User: The target is the ribonuclease P protein component from an unclassified Demequina.

Target sequence: MRRGSRSGRKTMVVYVERTGDASSIAGFAVSRAVGVAVVRNRVKRRLRAIAAELLPTLPAGTHLVVRALPPAAGSSYETLRRDLRDAASSALRKASL

Starting nanobody sequence: QVQLVESGGGSVQAGGSLRLSCVASGDTSSIKIMGWFRQAPGKEREGVAALNLLLGLTYYADSVKGRFTVSLDNAKNTVYLQMNSLKPEDTALYYCAAGKVNFSLRGDVEKVDYWGQGTQVTVSA

A model of the two together, with the target as the first chain:
Amino acid sequence: MRRGSRSGRKTMVVYVERTGDASSIAGFAVSRAVGVAVVRNRVKRRLRAIAAELLPTLPAGTHLVVRALPPAAGSSYETLRRDLRDAASSALRKASL
Amino acid sequence: QVQLVESGGGSVQAGGSLRLSCVASGDTSSIKIMGWFRQAPGKEREGVAALNLLLGLTYYADSVKGRFTVSLDNAKNTVYLQMNSLKPEDTALYYCAAGKVNFSLRGDVEKVDYWGQGTQVTVSA
Repeated sequence: MRRGSRSGRKTMVVYVERTGDASSIAGFAVSRAVGVAVVRNRVKRRLRAIAAELLPTLPAGTHLVVRALPPAAGSSYETLRRDLRDAASSALRKASL
Repeated sequence: QVQLVESGGGSVQAGGSLRLSCVASGDTSSIKIMGWFRQAPGKEREGVAALNLLLGLTYYADSVKGRFTVSLDNAKNTVYLQMNSLKPEDTALYYCAAGKVNFSLRGDVEKVDYWGQGTQVTVSA
């Protein structure tokens, strides 16, 4: 049985669900708590770039949702990348159990 | 551009253990998945285990789950397959596999970008 799982880091929470779909997708939620529009758009673009690196390596039908937290606004790209990789890995392990 | 060299094959009695090694060399920066396939005489090549190099996730065929462990020594570009509680049906030629994208253990071999030459594992009753 497969169900949705989540895992959090300082800069984000990552949700993972395995579906029967043919492809994997990523979605992003960056609320006003993260910052003004320019800041939110920058965070979203960086998270999209990181997710694009991961998606081809995931099993088909993986639905990934990344919810940015306020610390994401002031964090480096490397910190966001590490947090996304770590949270996704943790959430995927939980989903496989 | 990538070469995969397996080692560690051999003969063992049922219940025994072996550890296979696969050293990756060349332009390995694009490799995202590494794993192991096997082919018994007269059968199709089947997936055994895989490791997602970016996320550290491992995947196993149902027939080996709990008995085999895949792992990586990142500094040496080497993936291992620890095979415990070996059975005669594990007898096969074992191939190291590497991919730039995910590949299925359930027979989708065309997604594999690089193959090793194979190392023989023989398990006698």

Advisor: All structures and binding effects here are predicted by computation, not measured.

User: Numbering each chain sequentially, the first candidate changes binder Lys32 to Asn and Leu55 to Asp. Lys32, in CDR1, rests on target Thr57; Leu55, in CDR2, lies against target Leu54, Arg85 and Ser89. Does this favour binding or disfavour it?

Advisor: It strongly disfavours predicted binding, and no reliable pose emerges. A carboxylate probably suits leucine's partly nonpolar site poorly, though either substitution could be responsible.

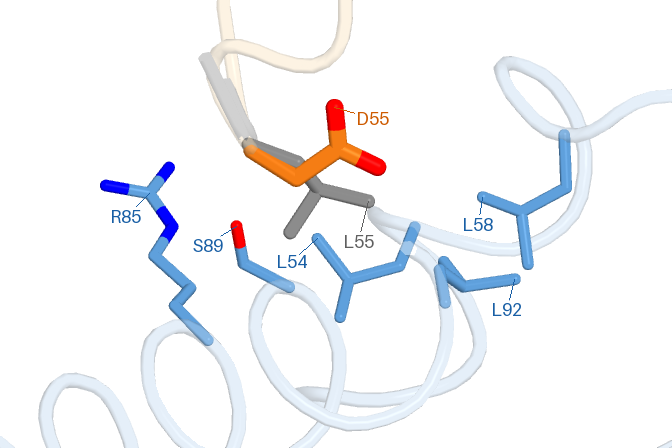
Leu55 to Asp, overlaid on the earlier pose, with the old side chain gray, the new one orange and target residues, including Leu54, Arg85 and Ser89, blue. These views use one predicted model apiece and draw its polar contacts as dashes; the text goes by what most predictions agree on, which may be fewer bonds.

User: Next are binder Gly56 to Pro and Asn102 to Asp. The Gly56 backbone hydrogen-bonds to target Arg93; Asn102, in CDR3, bonds backbone to backbone with target Pro56 and touches Thr57 and Leu58. How does this compare with the running best, still the starting design?

Advisor: It falls short in predicted affinity, with no dependable placement. Proline may distort the loop, or aspartate may be costly to shield from water against uncharged residues.

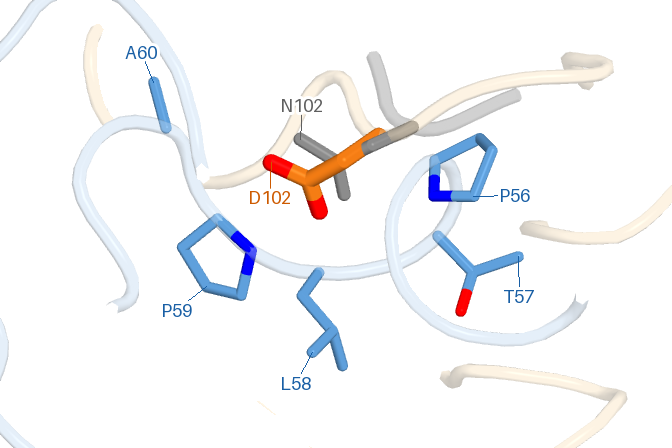
Asn102 to Asp, beside target Pro56, Thr57 and Leu58.

User: In CDR2, Leu57 sits against target Ser89, Leu92 and Arg93, and Tyr59 against target Pro59. Characterise the effect of Leu57 to Phe with Tyr59 to Pro.

Advisor: Unfavourable: modelled binding suffers greatly, and the pose is uncertain. Phenylalanine may crowd the target helix, while proline removes an aromatic surface and could disturb the binder's backbone.

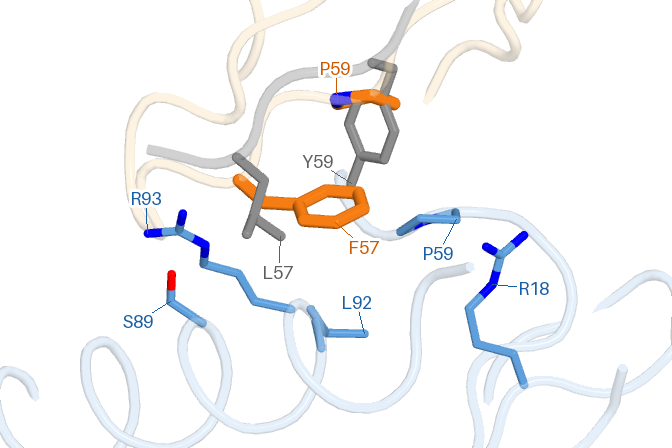
Leu57 to Phe and Tyr59 to Pro, with target Pro59, Ser89, Leu92 and Arg93.

User: Binder Ile33 touches target Thr57, and binder Leu57 meets the helix around target Leu92. True or false: Ile33 to Leu with Leu57 to Tyr would outperform the running best.

Advisor: False, it is predicted to underperform badly and has no convincing pose. Both candidates with a ring at binder position 57 fare poorly, hinting at limited room, though neither isolates that change.

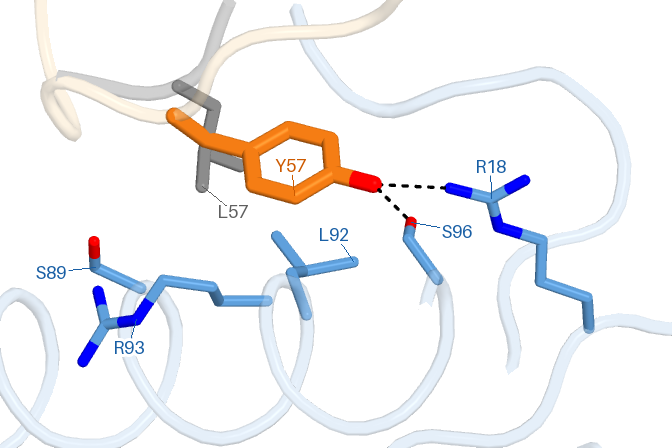
Leu57 to Tyr, near target Ser89, Leu92 and Arg93.

User: Binder Leu54 contacts the target's own Leu54, and binder Asn102 lies along target Pro56 to Leu58. Does Leu54 to Lys with Asn102 to Phe favour binding or disfavour it?

Advisor: It disfavours computed binding, leaving the contacts unresolved. Lysine may spoil a nonpolar contact, and phenylalanine may be too bulky where the backbones meet.

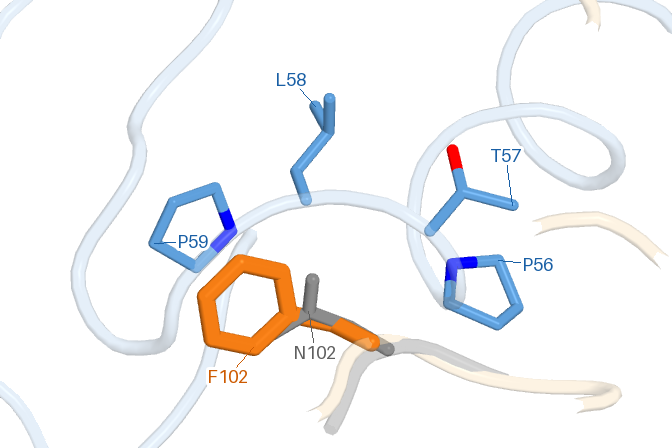
Asn102 to Phe, beside target Pro56 through Pro59.

User: Now take binder Gly56 to Asp and Leu105 to Glu. Gly56 reaches target Arg93 through its backbone; Leu105, in CDR3, has no lasting target contact. How does the affinity compare?

Advisor: It is predicted to outperform the running best, and both substitutions carry forward. Asp56 keeps the backbone hydrogen bond and adds a salt bridge to Arg93, while Glu105 only grazes target Arg18, Pro59 and Ala60. The charge pairing is a plausible cause, but Glu105 may contribute too.

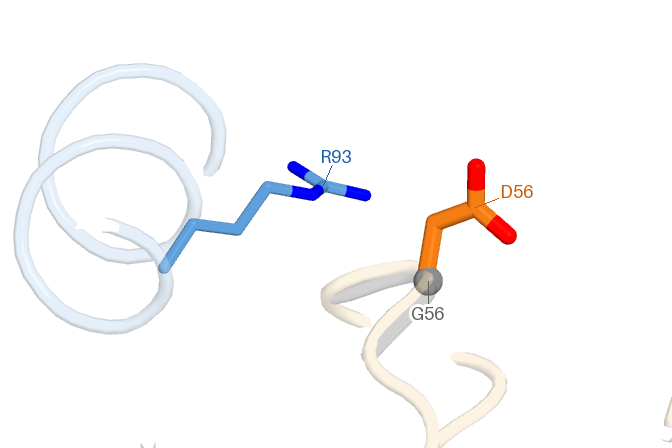
Gly56 to Asp, with target Arg93.

User: Binder Ile33 rests on target Thr57, which Lys100 in CDR3 just brushes. Characterise the effect of Ile33 to Leu with Lys100 to His.

Advisor: Favourable: predicted binding improves, making this the running best. Leu33 still rests on Thr57, His100 skims target Pro56 and Thr57, and binder Val101 loses its contact with Pro56. These contacts do not explain the gain. Since Leu33 is acceptable here, Tyr57 looks the likelier problem in their earlier pairing.

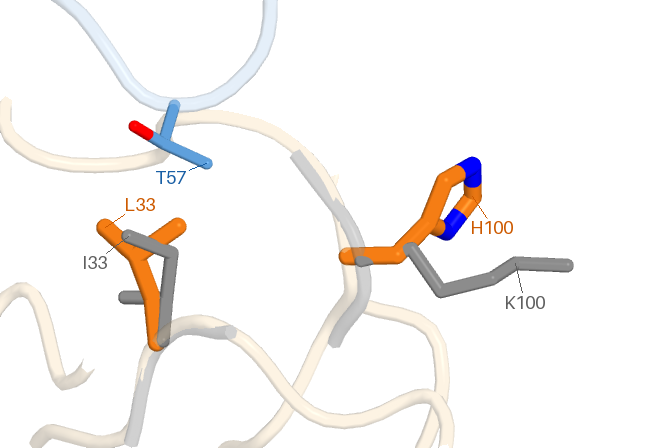
Ile33 to Leu and Lys100 to His, with target Thr57.

User: Binder Asp56 pairs with target Arg93, and binder Leu57 covers target Ser89, Leu92 and Arg93. True or false: Asp56 to Glu with Leu57 to Lys would outperform the running best.

Advisor: False, it is expected to bind far more weakly. The binder shifts, and Glu56 has no stable target contact. Lys57 touches Leu92 and hydrogen-bonds to the backbone of target Leu97, while binder Asn102 loses a contact with target Pro59. Keeping the negative charge seems insufficient when its reach and its neighbour both change.

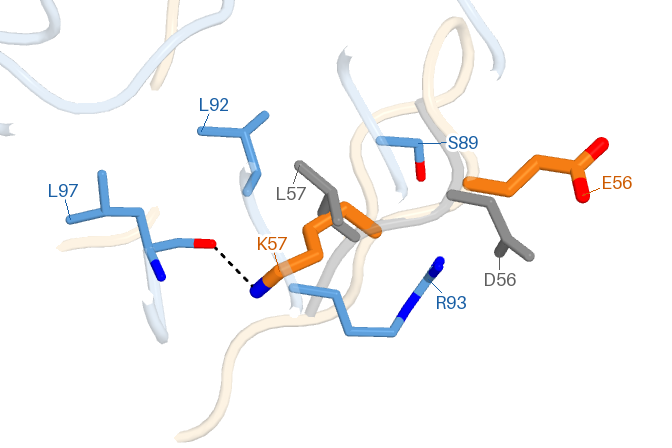
Leu57 to Lys and Asp56 to Glu, with target Ser89, Leu92, Arg93 and Leu97.

User: Binder Leu55 nestles against target Leu54, Arg85 and Ser89, and binder Tyr59 now touches target Pro59 and Leu97. Does Leu55 to Ile with Tyr59 to Ile favour binding or disfavour it?

Advisor: Neither, the predictions suggest, so the running best stays. Both isoleucines retain the old contacts, probably because they supply similar nonpolar surface. Binder Leu54 trades a backbone hydrogen bond to Arg85 for packing, binder Asn102 loses a hydrogen bond to target Thr57, and binder Asp56 loses its salt bridge. Those bonds therefore appear dispensable in this setting.

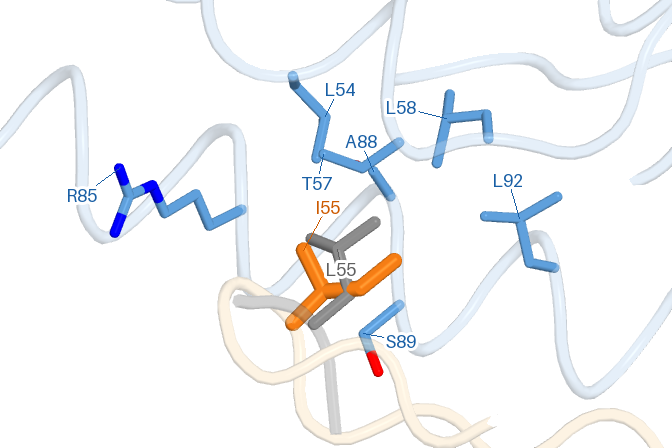
Leu55 to Ile, among target Leu54, Arg85, Ser89 and Leu92.

User: Consider binder Leu55 to Glu and Asn102 to Met. Leu55 meets target Leu54, Arg85 and Ser89; Asn102 follows target Pro56 through Pro59, hydrogen-bonding to the backbone. How does this compare with the running best?

Advisor: It falls far short in computed affinity and cannot be placed reliably. As with aspartate, an acid at binder position 55 may be unwelcome despite the nearby arginine. Methionine also lacks asparagine's hydrogen-bonding amide.

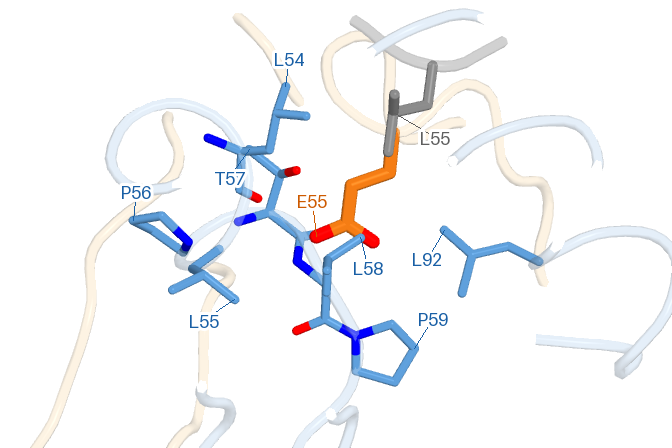
Leu55 to Glu, overlaid on the earlier pose, near target Leu54, Leu58 and Leu92.

User: Binder Leu33 leans on target Thr57, and binder Asp56 forms its salt bridge with target Arg93. Characterise the effect of Leu33 to Gly with Asp56 to Asn.

Advisor: Unfavourable: predicted binding drops sharply, with no trustworthy pose. Glycine removes a packing side chain and may loosen CDR1, while asparagine keeps aspartate's shape without its charge. Either loss could matter.

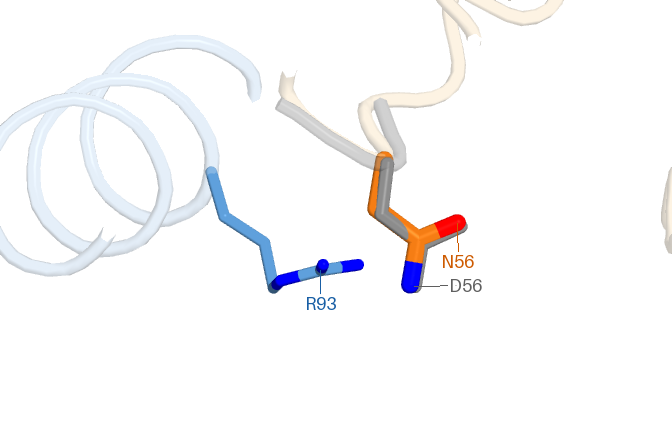
Asp56 to Asn, with target Arg93.

User: Binder Leu54 touches target Glu53 and Leu54, and its backbone bonds to target Arg85. Binder Tyr59 lies on target Pro59 and Leu97. True or false: Leu54 to Phe with Tyr59 to Phe would outperform the running best.

Advisor: False, it is predicted to underperform by a wide margin. Both rings keep the old packing partners. Phe54 adds packing against target Arg81 and Arg85 but loses the backbone bond, and binder Lys32 gains a salt bridge to target Glu53. The contacts do not readily explain the drop, since the double isoleucine candidate loses that same bond without apparent cost.

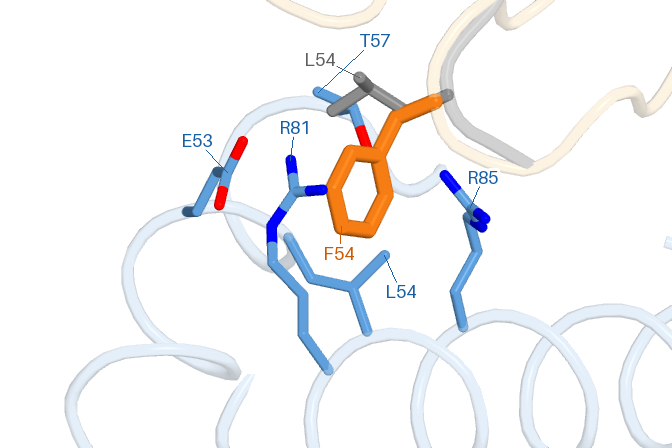
Leu54 to Phe, with target Glu53, Leu54, Arg81 and Arg85.

User: In CDR2, Asn52 hydrogen-bonds to the backbone and side chain of target Thr57, while binder Leu54 meets target Glu53, Leu54 and Arg85. Does Asn52 to Gln with Leu54 to Lys favour binding or disfavour it?

Advisor: It heavily disfavours modelled binding, and no clear arrangement emerges. Glutamine's extra length may misplace the amide, and lysine again puts a charge at a nonpolar contact.

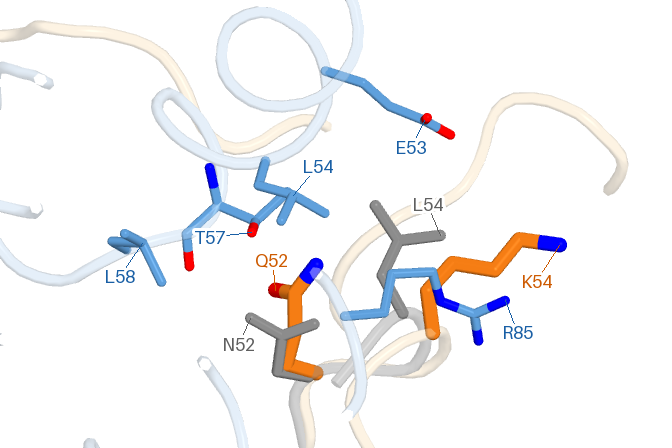
Asn52 to Gln and Leu54 to Lys, overlaid on the earlier pose, with target Glu53, Leu54, Thr57 and Arg85.

User: Binder Asn52 bonds to target Thr57, and Ser104 in CDR3 lightly contacts target Pro59. How does Asn52 to Met with Ser104 to Asp compare with the running best?

Advisor: Its expected affinity falls far short, and its placement is unclear. Methionine cannot reproduce the amide's hydrogen bonding, a likely cost, although the added charge may also hurt.

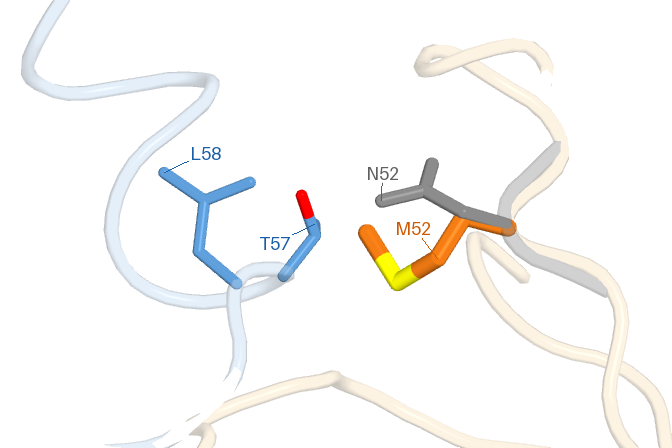
Asn52 to Met, overlaid on the earlier pose, beside target Thr57 and Leu58.

User: Besides packing, binder Leu55 bonds through its backbone to target Ser89, and binder Asp56 pairs with target Arg93. Characterise the effect of Leu55 to Pro with Asp56 to Ser.

Advisor: Unfavourable: computed binding suffers severely, without a credible pose. Proline may bend the CDR2 turn away from the helix, and serine cannot form a salt bridge.

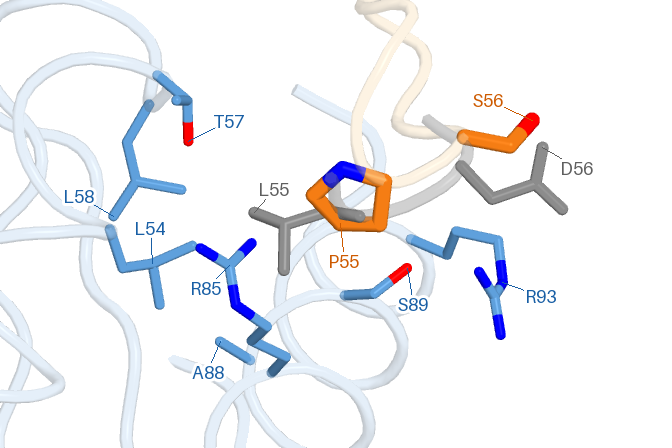
Leu55 to Pro and Asp56 to Ser, with target Leu54, Arg85, Ser89 and Arg93.

User: Binder Leu33 contacts target Thr57, and binder Tyr59 covers target Pro59 and Leu97. True or false: Leu33 to Asp with Tyr59 to Ala would outperform the running best.

Advisor: False, predicted binding is much weaker and the geometry is unresolved. Both substitutions strip away nonpolar surface, probably leaving too little to hold against the target.

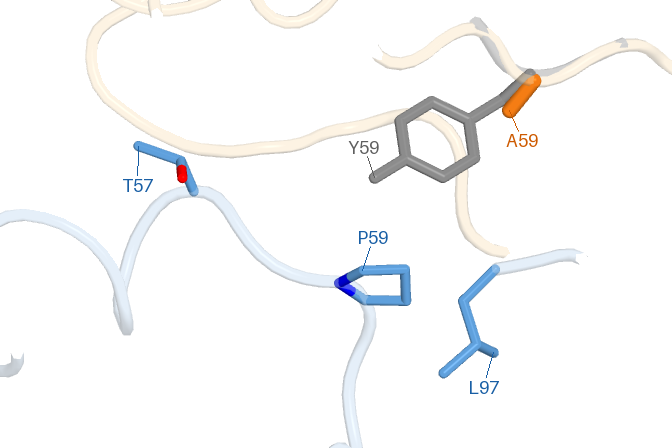
Tyr59 to Ala, overlaid on the earlier pose, with target Thr57, Pro59 and Leu97.

User: Binder Leu54 and Leu55 together span target Glu53, Leu54, Arg85 and Ser89. Does Leu54 to His with Leu55 to Ala favour binding or disfavour it?

Advisor: It strongly disfavours predicted binding, and the contacts cannot be read reliably. A more polar ring and a small methyl group likely cover target Leu54 less well than the leucines do.

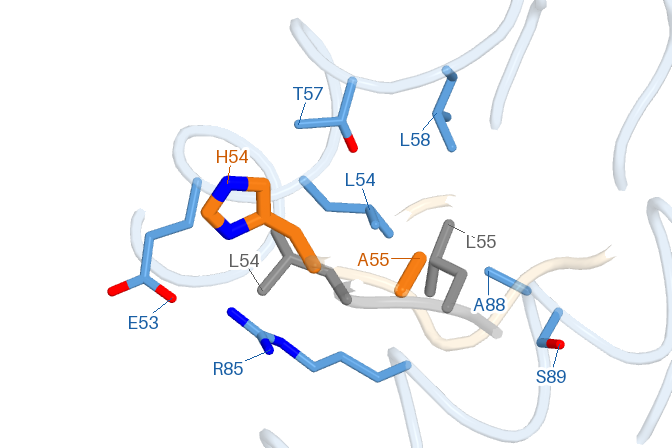
Leu55 to Ala and Leu54 to His, with target Glu53, Leu54, Arg85 and Ser89.

User: Binder Lys32 rests on target Thr57, and binder Leu54 on target Glu53 and Leu54. How does Lys32 to Glu with Leu54 to Gln compare with the running best?

Advisor: It falls far short in modelled affinity, with no settled pose. Glu32 might be repelled by target Glu53, and glutamine may weaken the nonpolar contact.

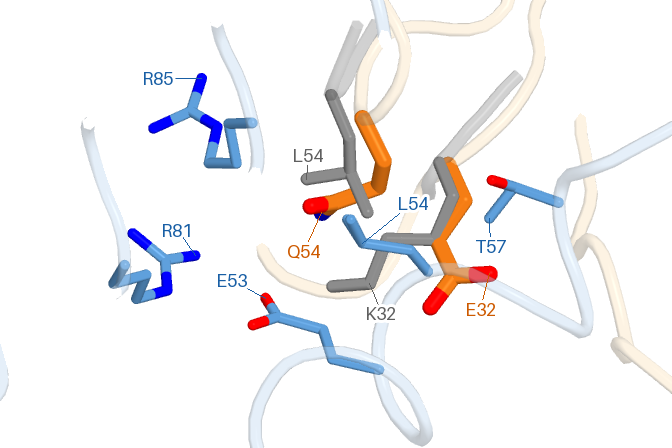
Leu54 to Gln and Lys32 to Glu, overlaid on the earlier pose, near target Glu53, Leu54 and Thr57.

User: Which design is best overall?

Advisor: The one carrying Ile33 to Leu, Gly56 to Asp, Lys100 to His and Leu105 to Glu. It is predicted to bind far better than the start, with moderate confidence in the modelled interface.

Final sequence: QVQLVESGGGSVQAGGSLRLSCVASGDTSSIKLMGWFRQAPGKEREGVAALNLLLDLTYYADSVKGRFTVSLDNAKNTVYLQMNSLKPEDTALYYCAAGHVNFSERGDVEKVDYWGQGTQVTVSA

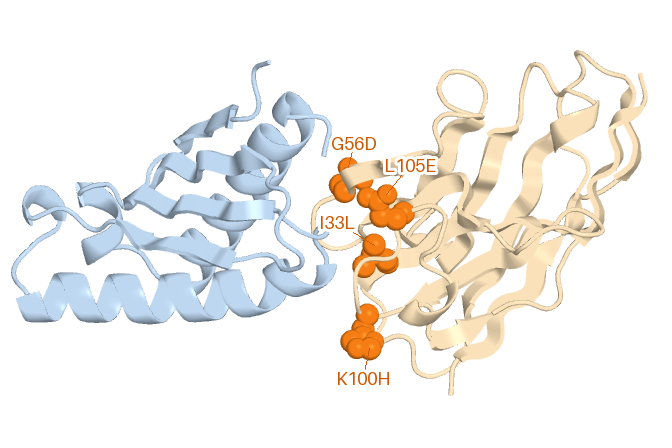
The final complex, with the target pale blue, the binder pale orange and side chains that differ from the start as orange spheres.

User: What does this target want from a binder?

Advisor: The predictions favour an interface led by CDR2, with aliphatic side chains against the target helices. Binder Leu54 and Leu55 cover target Leu54, and binder Leu57 meets target Ser89, Leu92 and Arg93. Between them, a short acid at binder position 56 can pair with Arg93. Binder position 59 suits a sizeable hydrophobic group against target Pro59 and Leu97, and isoleucines at 55 and 59 are tolerated together.

Around target Thr57, the predictions favour the short amides of binder Asn52 and Asn102 for hydrogen bonding, with binder Lys32 and Leu33 packing alongside. Binder His100 and Glu105 accompany gains but hardly touch the target.

Because substitutions come in pairs, preferences at single positions remain inferences. With that limit, the predictions argue against these binder changes: polar or aromatic replacements at 54, acids or alanine at 55, rings or lysine at 57, proline at 55, 56 or 59, stripping the nonpolar bulk from 33 or 59, and replacing either Asn52 or Asn102.